Engineer: The methionine at the very start of the target has a cluster of the nanobody's aromatic side chains against it. The target is a helix-turn-helix transcriptional regulator from Bifidobacterium adolescentis, possibly just one domain of it.

Target sequence: MQIIGYMTSHRKQHLEATDVAREFGYGREHFCRLFRKATGKTFKEFLTDLRLDDACRKLSGSSVSIASIARECGFPDTRALQTAVQRKYGIRAQEYRERYENRN

Starting nanobody: QVQLQESGGGLVQAGGSLRLSCAASAALSDLFIVGWYRQAPGKERAAAAAALRGGSTFAADSVKGRFTISRDNAKNTVYLQMNSLKPEDTAVYYCAANNEDSPYYFYWGQGTQVTVSS

Co-folded model of the target and the binder:
Amino acid sequence: MQIIGYMTSHRKQHLEATDVAREFGYGREHFCRLFRKATGKTFKEFLTDLRLDDACRKLSGSSVSIASIARECGFPDTRALQTAVQRKYGIRAQEYRERYENRN
Amino acid sequence: QVQLQESGGGLVQAGGSLRLSCAASAALSDLFIVGWYRQAPGKERAAAAAALRGGSTFAADSVKGRFTISRDNAKNTVYLQMNSLKPEDTAVYYCAANNEDSPYYFYWGQGTQVTVSS
């Protein structure tokens, strides 16, 4: 629970599995195994999903540029956001915006 | 303060199904992560399944394919559909959630007992 709260709180900042493992007193490999067992996802996949939640709300609920959304939500660049949207929804961020902008 | 109230627990035979409900006192859109945790006798509390407010879901390896989490935003309720239940699923199931304002604080329900008999 504390680990998930930590990731939620720090999701918009640079965050690596090693740093979180150290924060909670785990070895990195042990942390990654337990994390995947508990969540069914890797640390990076989970963090990306947390950030993508914020990004998708901004895509559908605002006219903020896609580049600005990526920065505001903690993605390293716009390409990372586009890759995450494409992987999750099968479409690009602009198409996501167009499909859902009147649903919020 | 967010209050969470679980319901739907009970006794069921192995192979059976149950649906747990978690009613929240706040709109689900104000909660960032809502999930189900369970504590078996003599064991530590462990995650079972969770949902992000944006729709992504997570499930522990031990319940993948058998447990499905879902949300009804109109009713401020999160459900856990548990299928193909096994005796090792016997536990107290807790609903838990955080919000963006205090993401370290998880609000917890009081728990509902699920007992799976052989």

Analyst: That is the target's M1, met by the binder's Y37, F106 and W108, with each chain numbered sequentially rather than by an antibody scheme. The rest of the site is mostly helical. Every structure and outcome here is a computer prediction, and none is a measurement.

Engineer: Take N98H in the binder's CDR3, where the asparagine only grazes the target's T8. What happens?

Analyst: Computed binding goes down. The histidine rests against the target's G5 and T8, but in CDR2, R53 loses its salt bridge to the target's D53, and L52 and S56 leave the target's D49. The larger ring may nudge the binder's seating, though these shifts don't establish the cause.

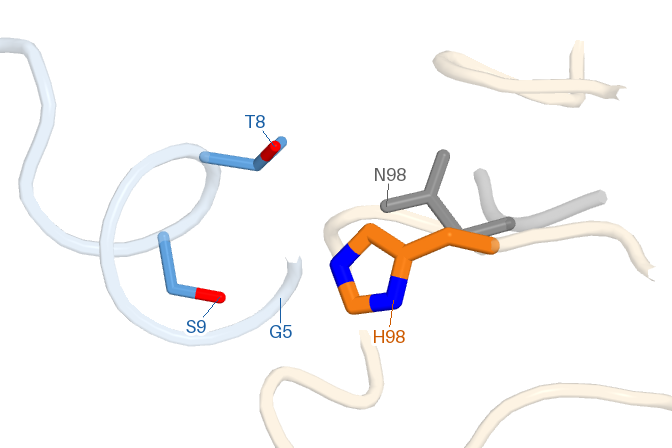
N98H beside the target's G5, T8 and S9, with the old side chain gray, the new one orange and target residues blue. Each close-up shows one of several predicted models, with close polar atoms joined by dashes; the text goes by what most predictions agree on, which may be fewer bonds.

Engineer: What about F58A/F106R? F58, in CDR2, lies against the target's K41, F46 and D49, and F106, in CDR3, against its M1.

Analyst: The modelled interaction gets much weaker, and no reliable binding pose emerges. Alanine strips away a broad nonpolar surface, while arginine brings charge to a methionine contact. Either could be responsible.

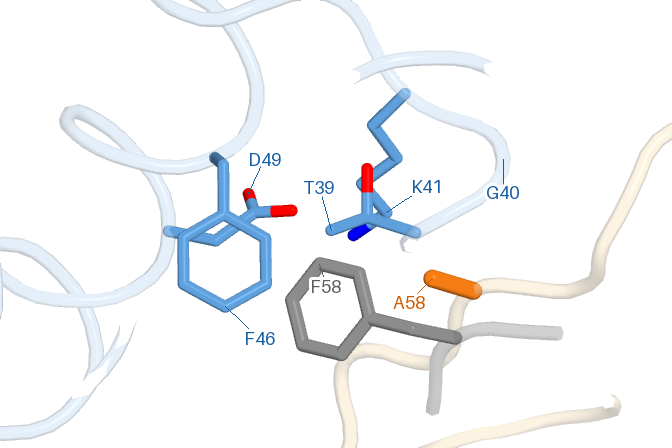
F58A with the target's T39, G40, K41, F46 and D49.

Engineer: In CDR1, I33 lightly brushes the target's I4, T8 and L50. How does I33K fare?

Analyst: Predicted affinity is far lower, and the binder can't be placed with confidence. A long, charged side chain probably fits poorly in this largely nonpolar space.

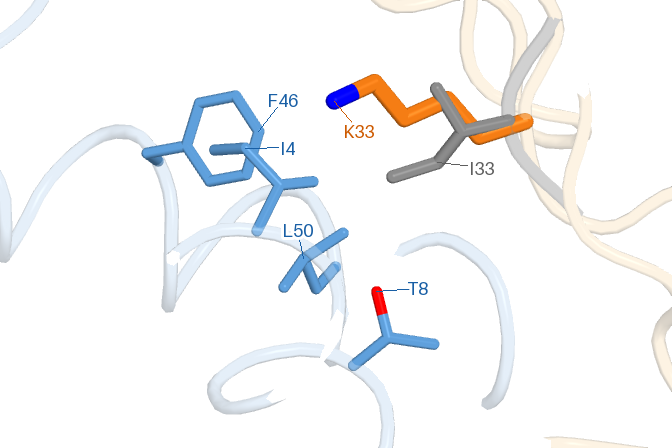
I33K laid onto the earlier design's pose, near the target's I4, T8, F46 and L50.

Engineer: And F58I, replacing the ring that lies on the target's K41, F46 and D49?

Analyst: It ranks about the same, so it isn't kept. Isoleucine reaches those same residues, suggesting that nonpolar bulk suffices without an aromatic ring. The CDR2 contacts lost with N98H disappear here too, alongside new backbone hydrogen bonds to the target's A38 and D53, so losing them need not be costly.

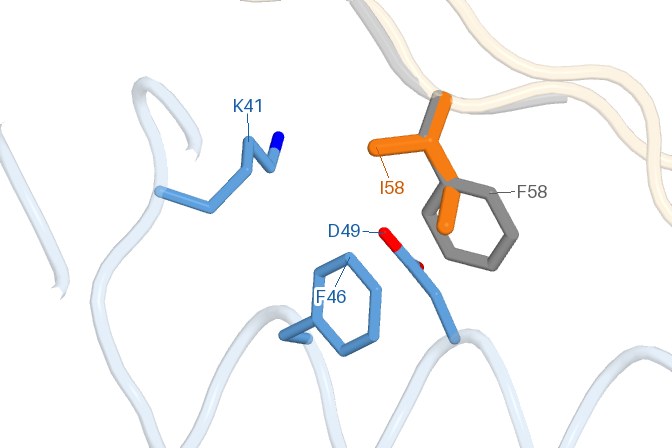
F58I with the target's K41, F46 and D49, the old binder laid onto the new pose.

Engineer: The binder's neighbouring T57 makes only glancing contact with the target's K41. What does T57S do?

Analyst: Computed binding is essentially unchanged. Serine skims K41 just as lightly, so the missing methyl group seems to contribute little.

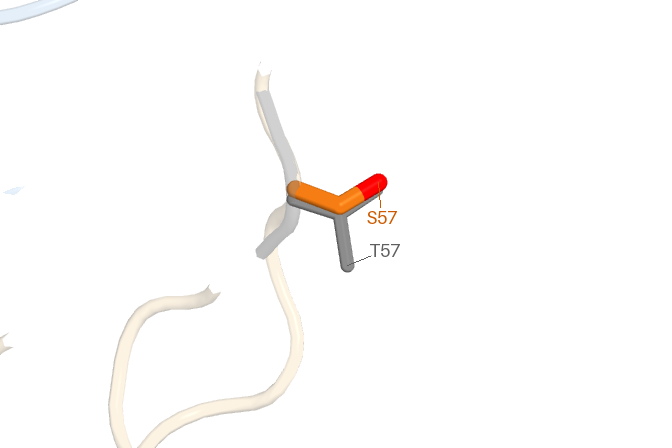
T57S, with no target residue close enough to be drawn.

Engineer: F32 in CDR1 nestles against the target's T8, R11 and L50. What comes of F32D?

Analyst: It is predicted to diminish binding sharply, leaving no dependable pose. Aspartate might pair with R11 in principle, but it can't cover the leucine as a ring does, and the target's acidic D53 and D54 nearby may repel it.

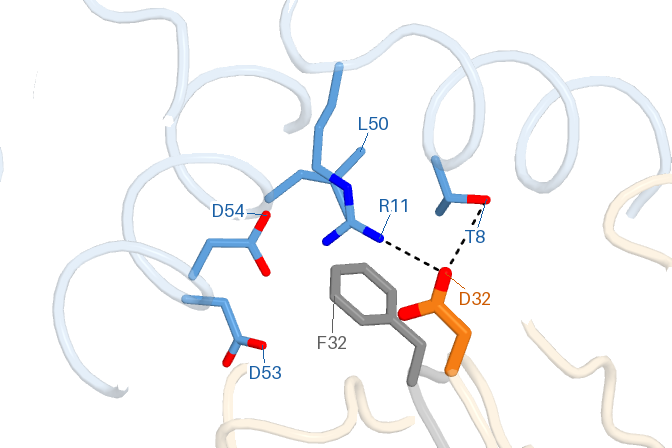
F32D with the target's T8, R11, L50, D53 and D54.

Engineer: How about L52P in CDR2? The leucine sits on the target's D49 and L50.

Analyst: That variant ranks lower, and its placement is uncertain. Proline has less reach and restricts the backbone, so it may both give up packing and distort the loop.

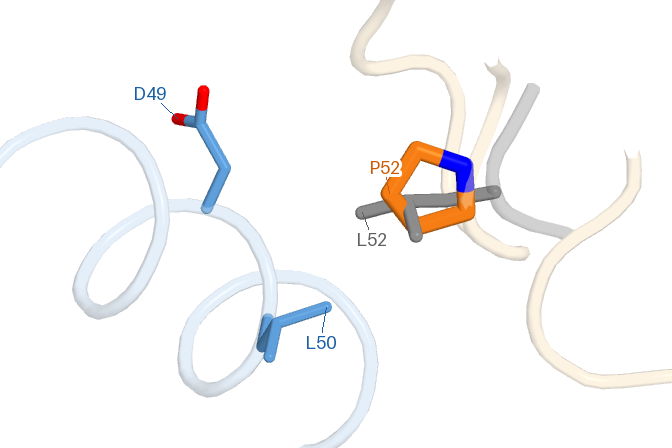
L52P beside the target's D49 and L50.

Engineer: Y104 in CDR3 covers G5, Y6 and S9 on the target's first helix. What is the result of Y104I?

Analyst: Predicted affinity holds about level. Isoleucine keeps only the G5 contact, which suggests that the tyrosine's wider coverage is dispensable.

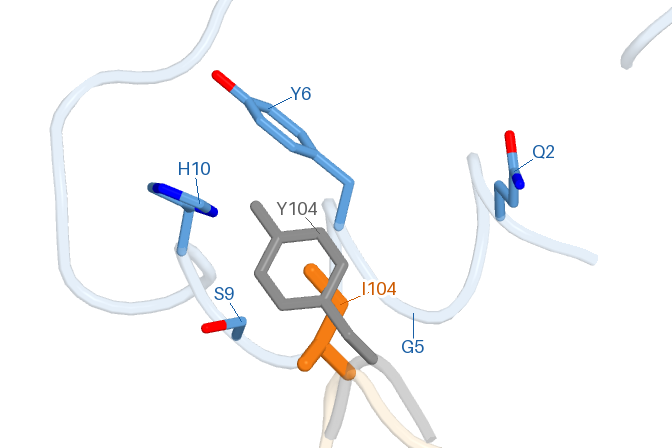
Y104I with the target's Q2, G5, Y6, S9 and H10.

Engineer: Consider F58W/P103T. The binder's F58 touches the target's K41, F46 and D49, and its P103, in CDR3, the target's T8 and S9.

Analyst: The modelled interaction gets weaker. Tryptophan keeps K41 and F46 but loses D49, and threonine keeps only T8. The binder's A59 also loses its backbone hydrogen bonds to the target's T39 and G40. The larger ring may pry those backbones apart, but the threonine could share the blame.

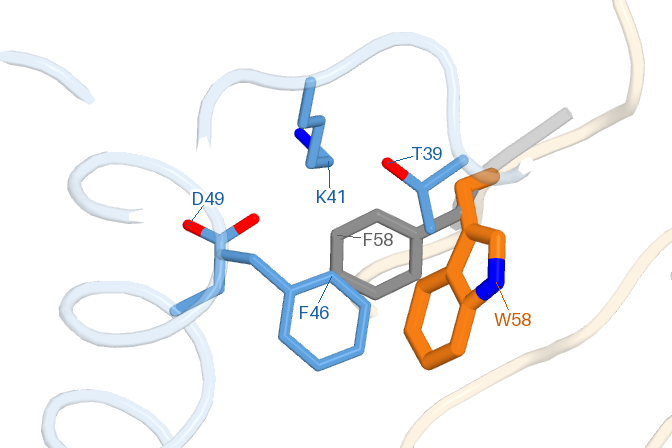
F58W with the target's T39, K41, F46 and D49.

Engineer: What of S56A/F58P in CDR2? S56 touches the target's D49 and hydrogen-bonds to its K88, while F58 spans its K41, F46 and D49.

Analyst: Computed binding goes down steeply, with no trustworthy pose. Alanine lacks the hydroxyl, and proline removes the aromatic ring while constraining the backbone next to the binder's A59. Their effects can't be separated.

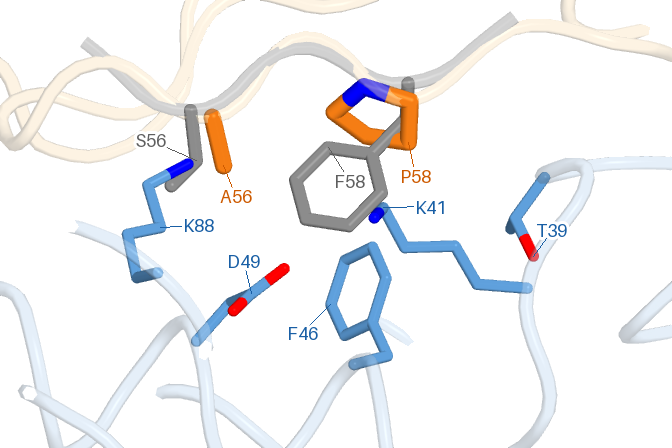
S56A/F58P laid onto the earlier design's pose, with the target's T39, K41, F46, D49 and K88.

Engineer: And S56P alone, at the serine that meets the target's D49 and K88?

Analyst: Predicted affinity is lower, and the model settles on no clear arrangement. Proline can't supply the serine's hydrogen bond, and its rigidity may not suit this stretch of CDR2.

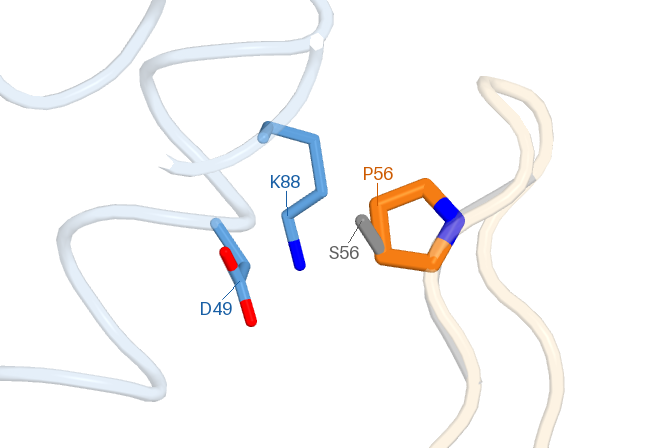
S56P beside the target's D49 and K88.

Engineer: In CDR3, Y104T/F106L replaces the tyrosine on the target's G5, Y6 and S9 and the phenylalanine on its M1. How does that compare?

Analyst: It ranks lower, without a pose firm enough to interpret. Isoleucine is tolerated at 104, so the cost may come from threonine's polarity, the smaller residue at 106, or shrinking both together.

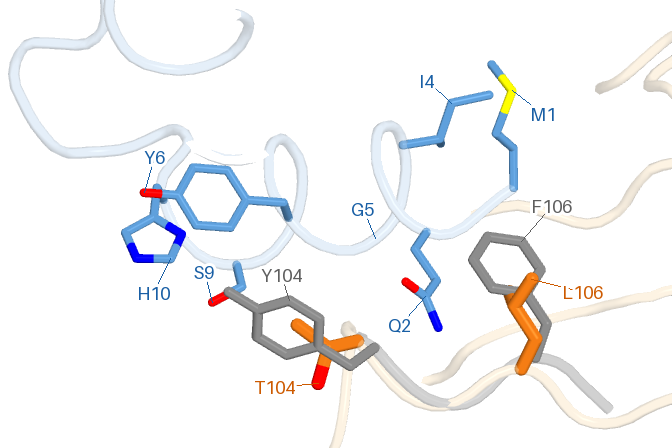
Y104T/F106L with the target's M1, Q2, I4, G5, Y6, S9 and H10.

Engineer: The binder's A59, in CDR2, pairs its backbone with those of the target's T39 and G40. What does A59S bring?

Analyst: The modelled interaction is about as strong as before. The hydrogen bonds persist, presumably because they belong to the main chain and a small side chain leaves them undisturbed.

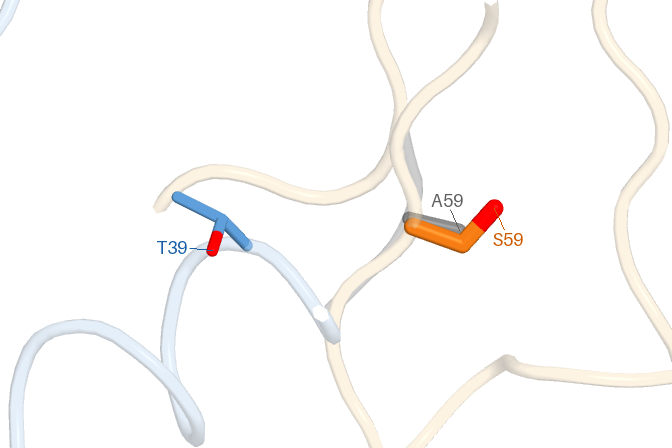
A59S beside the target's T39.

Engineer: What about P103H, where the binder's proline leans on the target's T8 and S9?

Analyst: Computed binding hardly moves. A backbone hydrogen bond to S9 replaces the packing, and the binder's Y104 slips off the target's G5. The gains and losses may simply cancel. The starting sequence is still the best design so far.

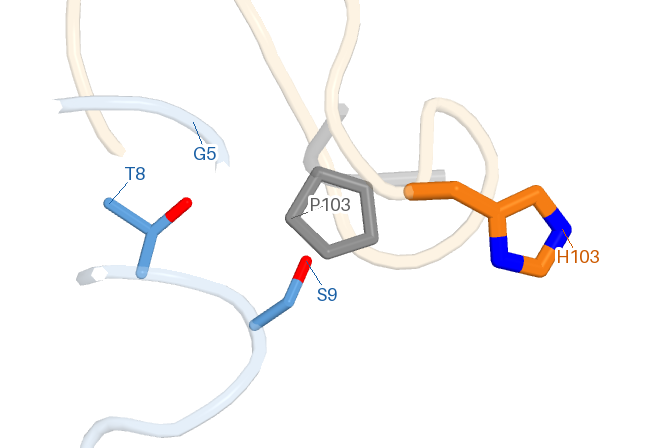
P103H with the target's G5, T8 and S9.

Engineer: G54 in the binder's CDR2 makes a backbone hydrogen bond to the target's D53. What happens with G54F?

Analyst: It is predicted to boost binding greatly and becomes the best design so far. The bond to D53 remains, another backbone hydrogen bond forms with the target's Y89, and the ring settles on the target's D53, C56 and R57. The binder's L52 and R53 also pack against D53. The phenylalanine probably covers helix surface that glycine leaves bare, since even charged residues offer carbon atoms for a ring to lie on.

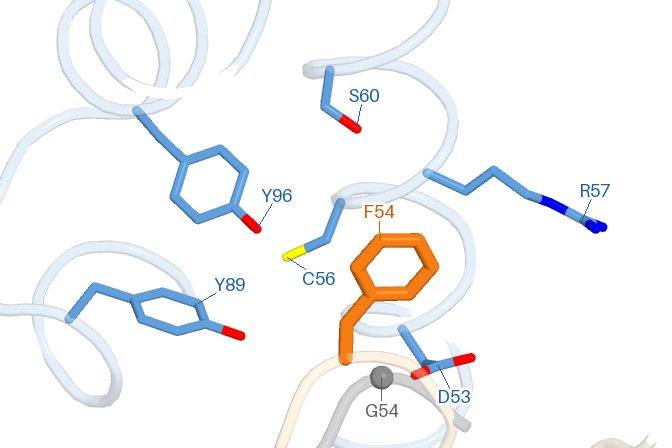
G54F with the target's D53, C56, R57, S60, Y89 and Y96.

Engineer: On that G54F background, how does V34M/N99T do? Neither the binder's V34 in CDR1 nor its N99 in CDR3 touches the target consistently.

Analyst: Predicted affinity is higher, and both mutations join G54F in the best design so far. Neither new residue makes steady contact either. Elsewhere, the binder's D30 gains a salt bridge to the target's R57, and its Y104 trades packing on the target's S9 for a backbone hydrogen bond. The loops may be better positioned, but that is an inference, and neither mutation can be credited alone.

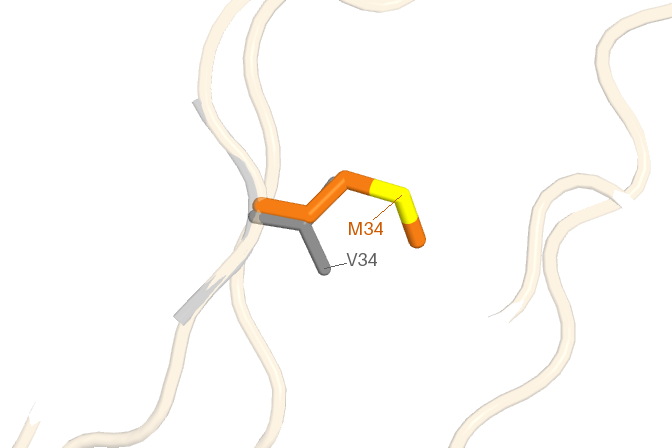
V34M, with no target residue close enough to be drawn.

Engineer: Take R53F/S56Q in CDR2. The binder's R53 now packs against and hydrogen-bonds to the target's D53, forms salt bridges with its D53 and D54, and lies near its like-charged R11 and R57. The binder's S56 now touches just the target's D49.

Analyst: The variant ranks far lower and has no convincing pose. Phenylalanine would relieve the repulsion but forfeit the salt bridges, which may matter more. The longer glutamine could also crowd D49, so the cause remains open.

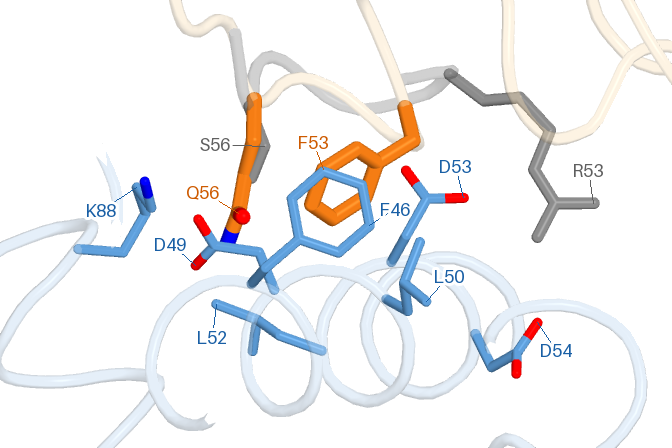
R53F/S56Q laid onto the earlier design's pose, with the target's F46, D49, L50, L52, D53, D54 and K88.

Engineer: And I33W, at the CDR1 isoleucine that just skims the target's I4, T8 and L50?

Analyst: Computed binding goes down a long way. Tryptophan does pack against the target's I4 and F46, but the binder's D30 loses its salt bridge to R57, its L52 leaves D49, and its Y104 loses the hydrogen bond to S9. Taken with I33K, this suggests a space too tight for larger side chains, even nonpolar ones.

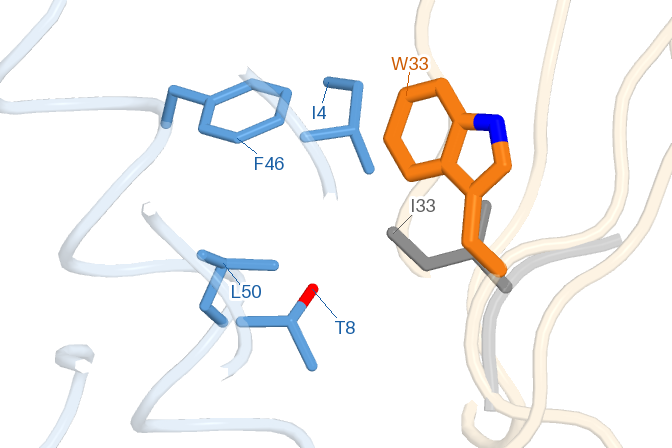
I33W with the target's I4, T8, F46 and L50.

Engineer: Which design is best overall?

Analyst: The one carrying V34M/G54F/N99T. It ranks far higher than the start, and its interface is predicted with confidence.

Final nanobody: QVQLQESGGGLVQAGGSLRLSCAASAALSDLFIMGWYRQAPGKERAAAAAALRFGSTFAADSVKGRFTISRDNAKNTVYLQMNSLKPEDTAVYYCAANTEDSPYYFYWGQGTQVTVSS

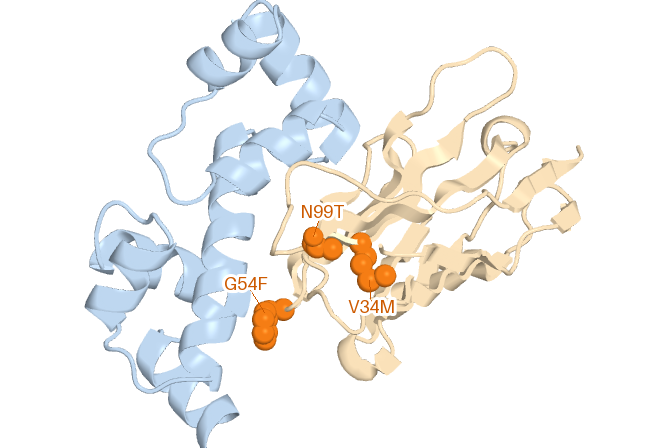
The whole final complex, with the target pale blue, the binder pale orange and the side chains that differ from the start as orange spheres.

Engineer: So what does this target want from a binder?

Analyst: The predictions favor nonpolar cover along its helices. On the binder, that means phenylalanine at 54 against the target's D53, C56 and R57, phenylalanine at 32 and leucine at 52 around the target's L50, and phenylalanine or isoleucine at 58 against the target's F46. They also favor keeping the aromatic cluster around the target's M1 and the arginine facing its D53 and D54, though no variant isolates either.

Among the polar contacts, the favored design retains the binder's A59 backbone pairing with the target's T39 and G40, and has a salt bridge from the binder's D30 to the target's R57. Its M34 and T99 appear to help indirectly, judged only as a pair. Binder positions 57, 59, 103 and 104 each tolerate at least one substitution.

The predictions argue against aspartate at binder position 32, larger side chains at 33, histidine at 98, and proline at 52 or 56. Added bulk seems to pay where there is open target surface to cover, and to cost where it displaces the surrounding contacts.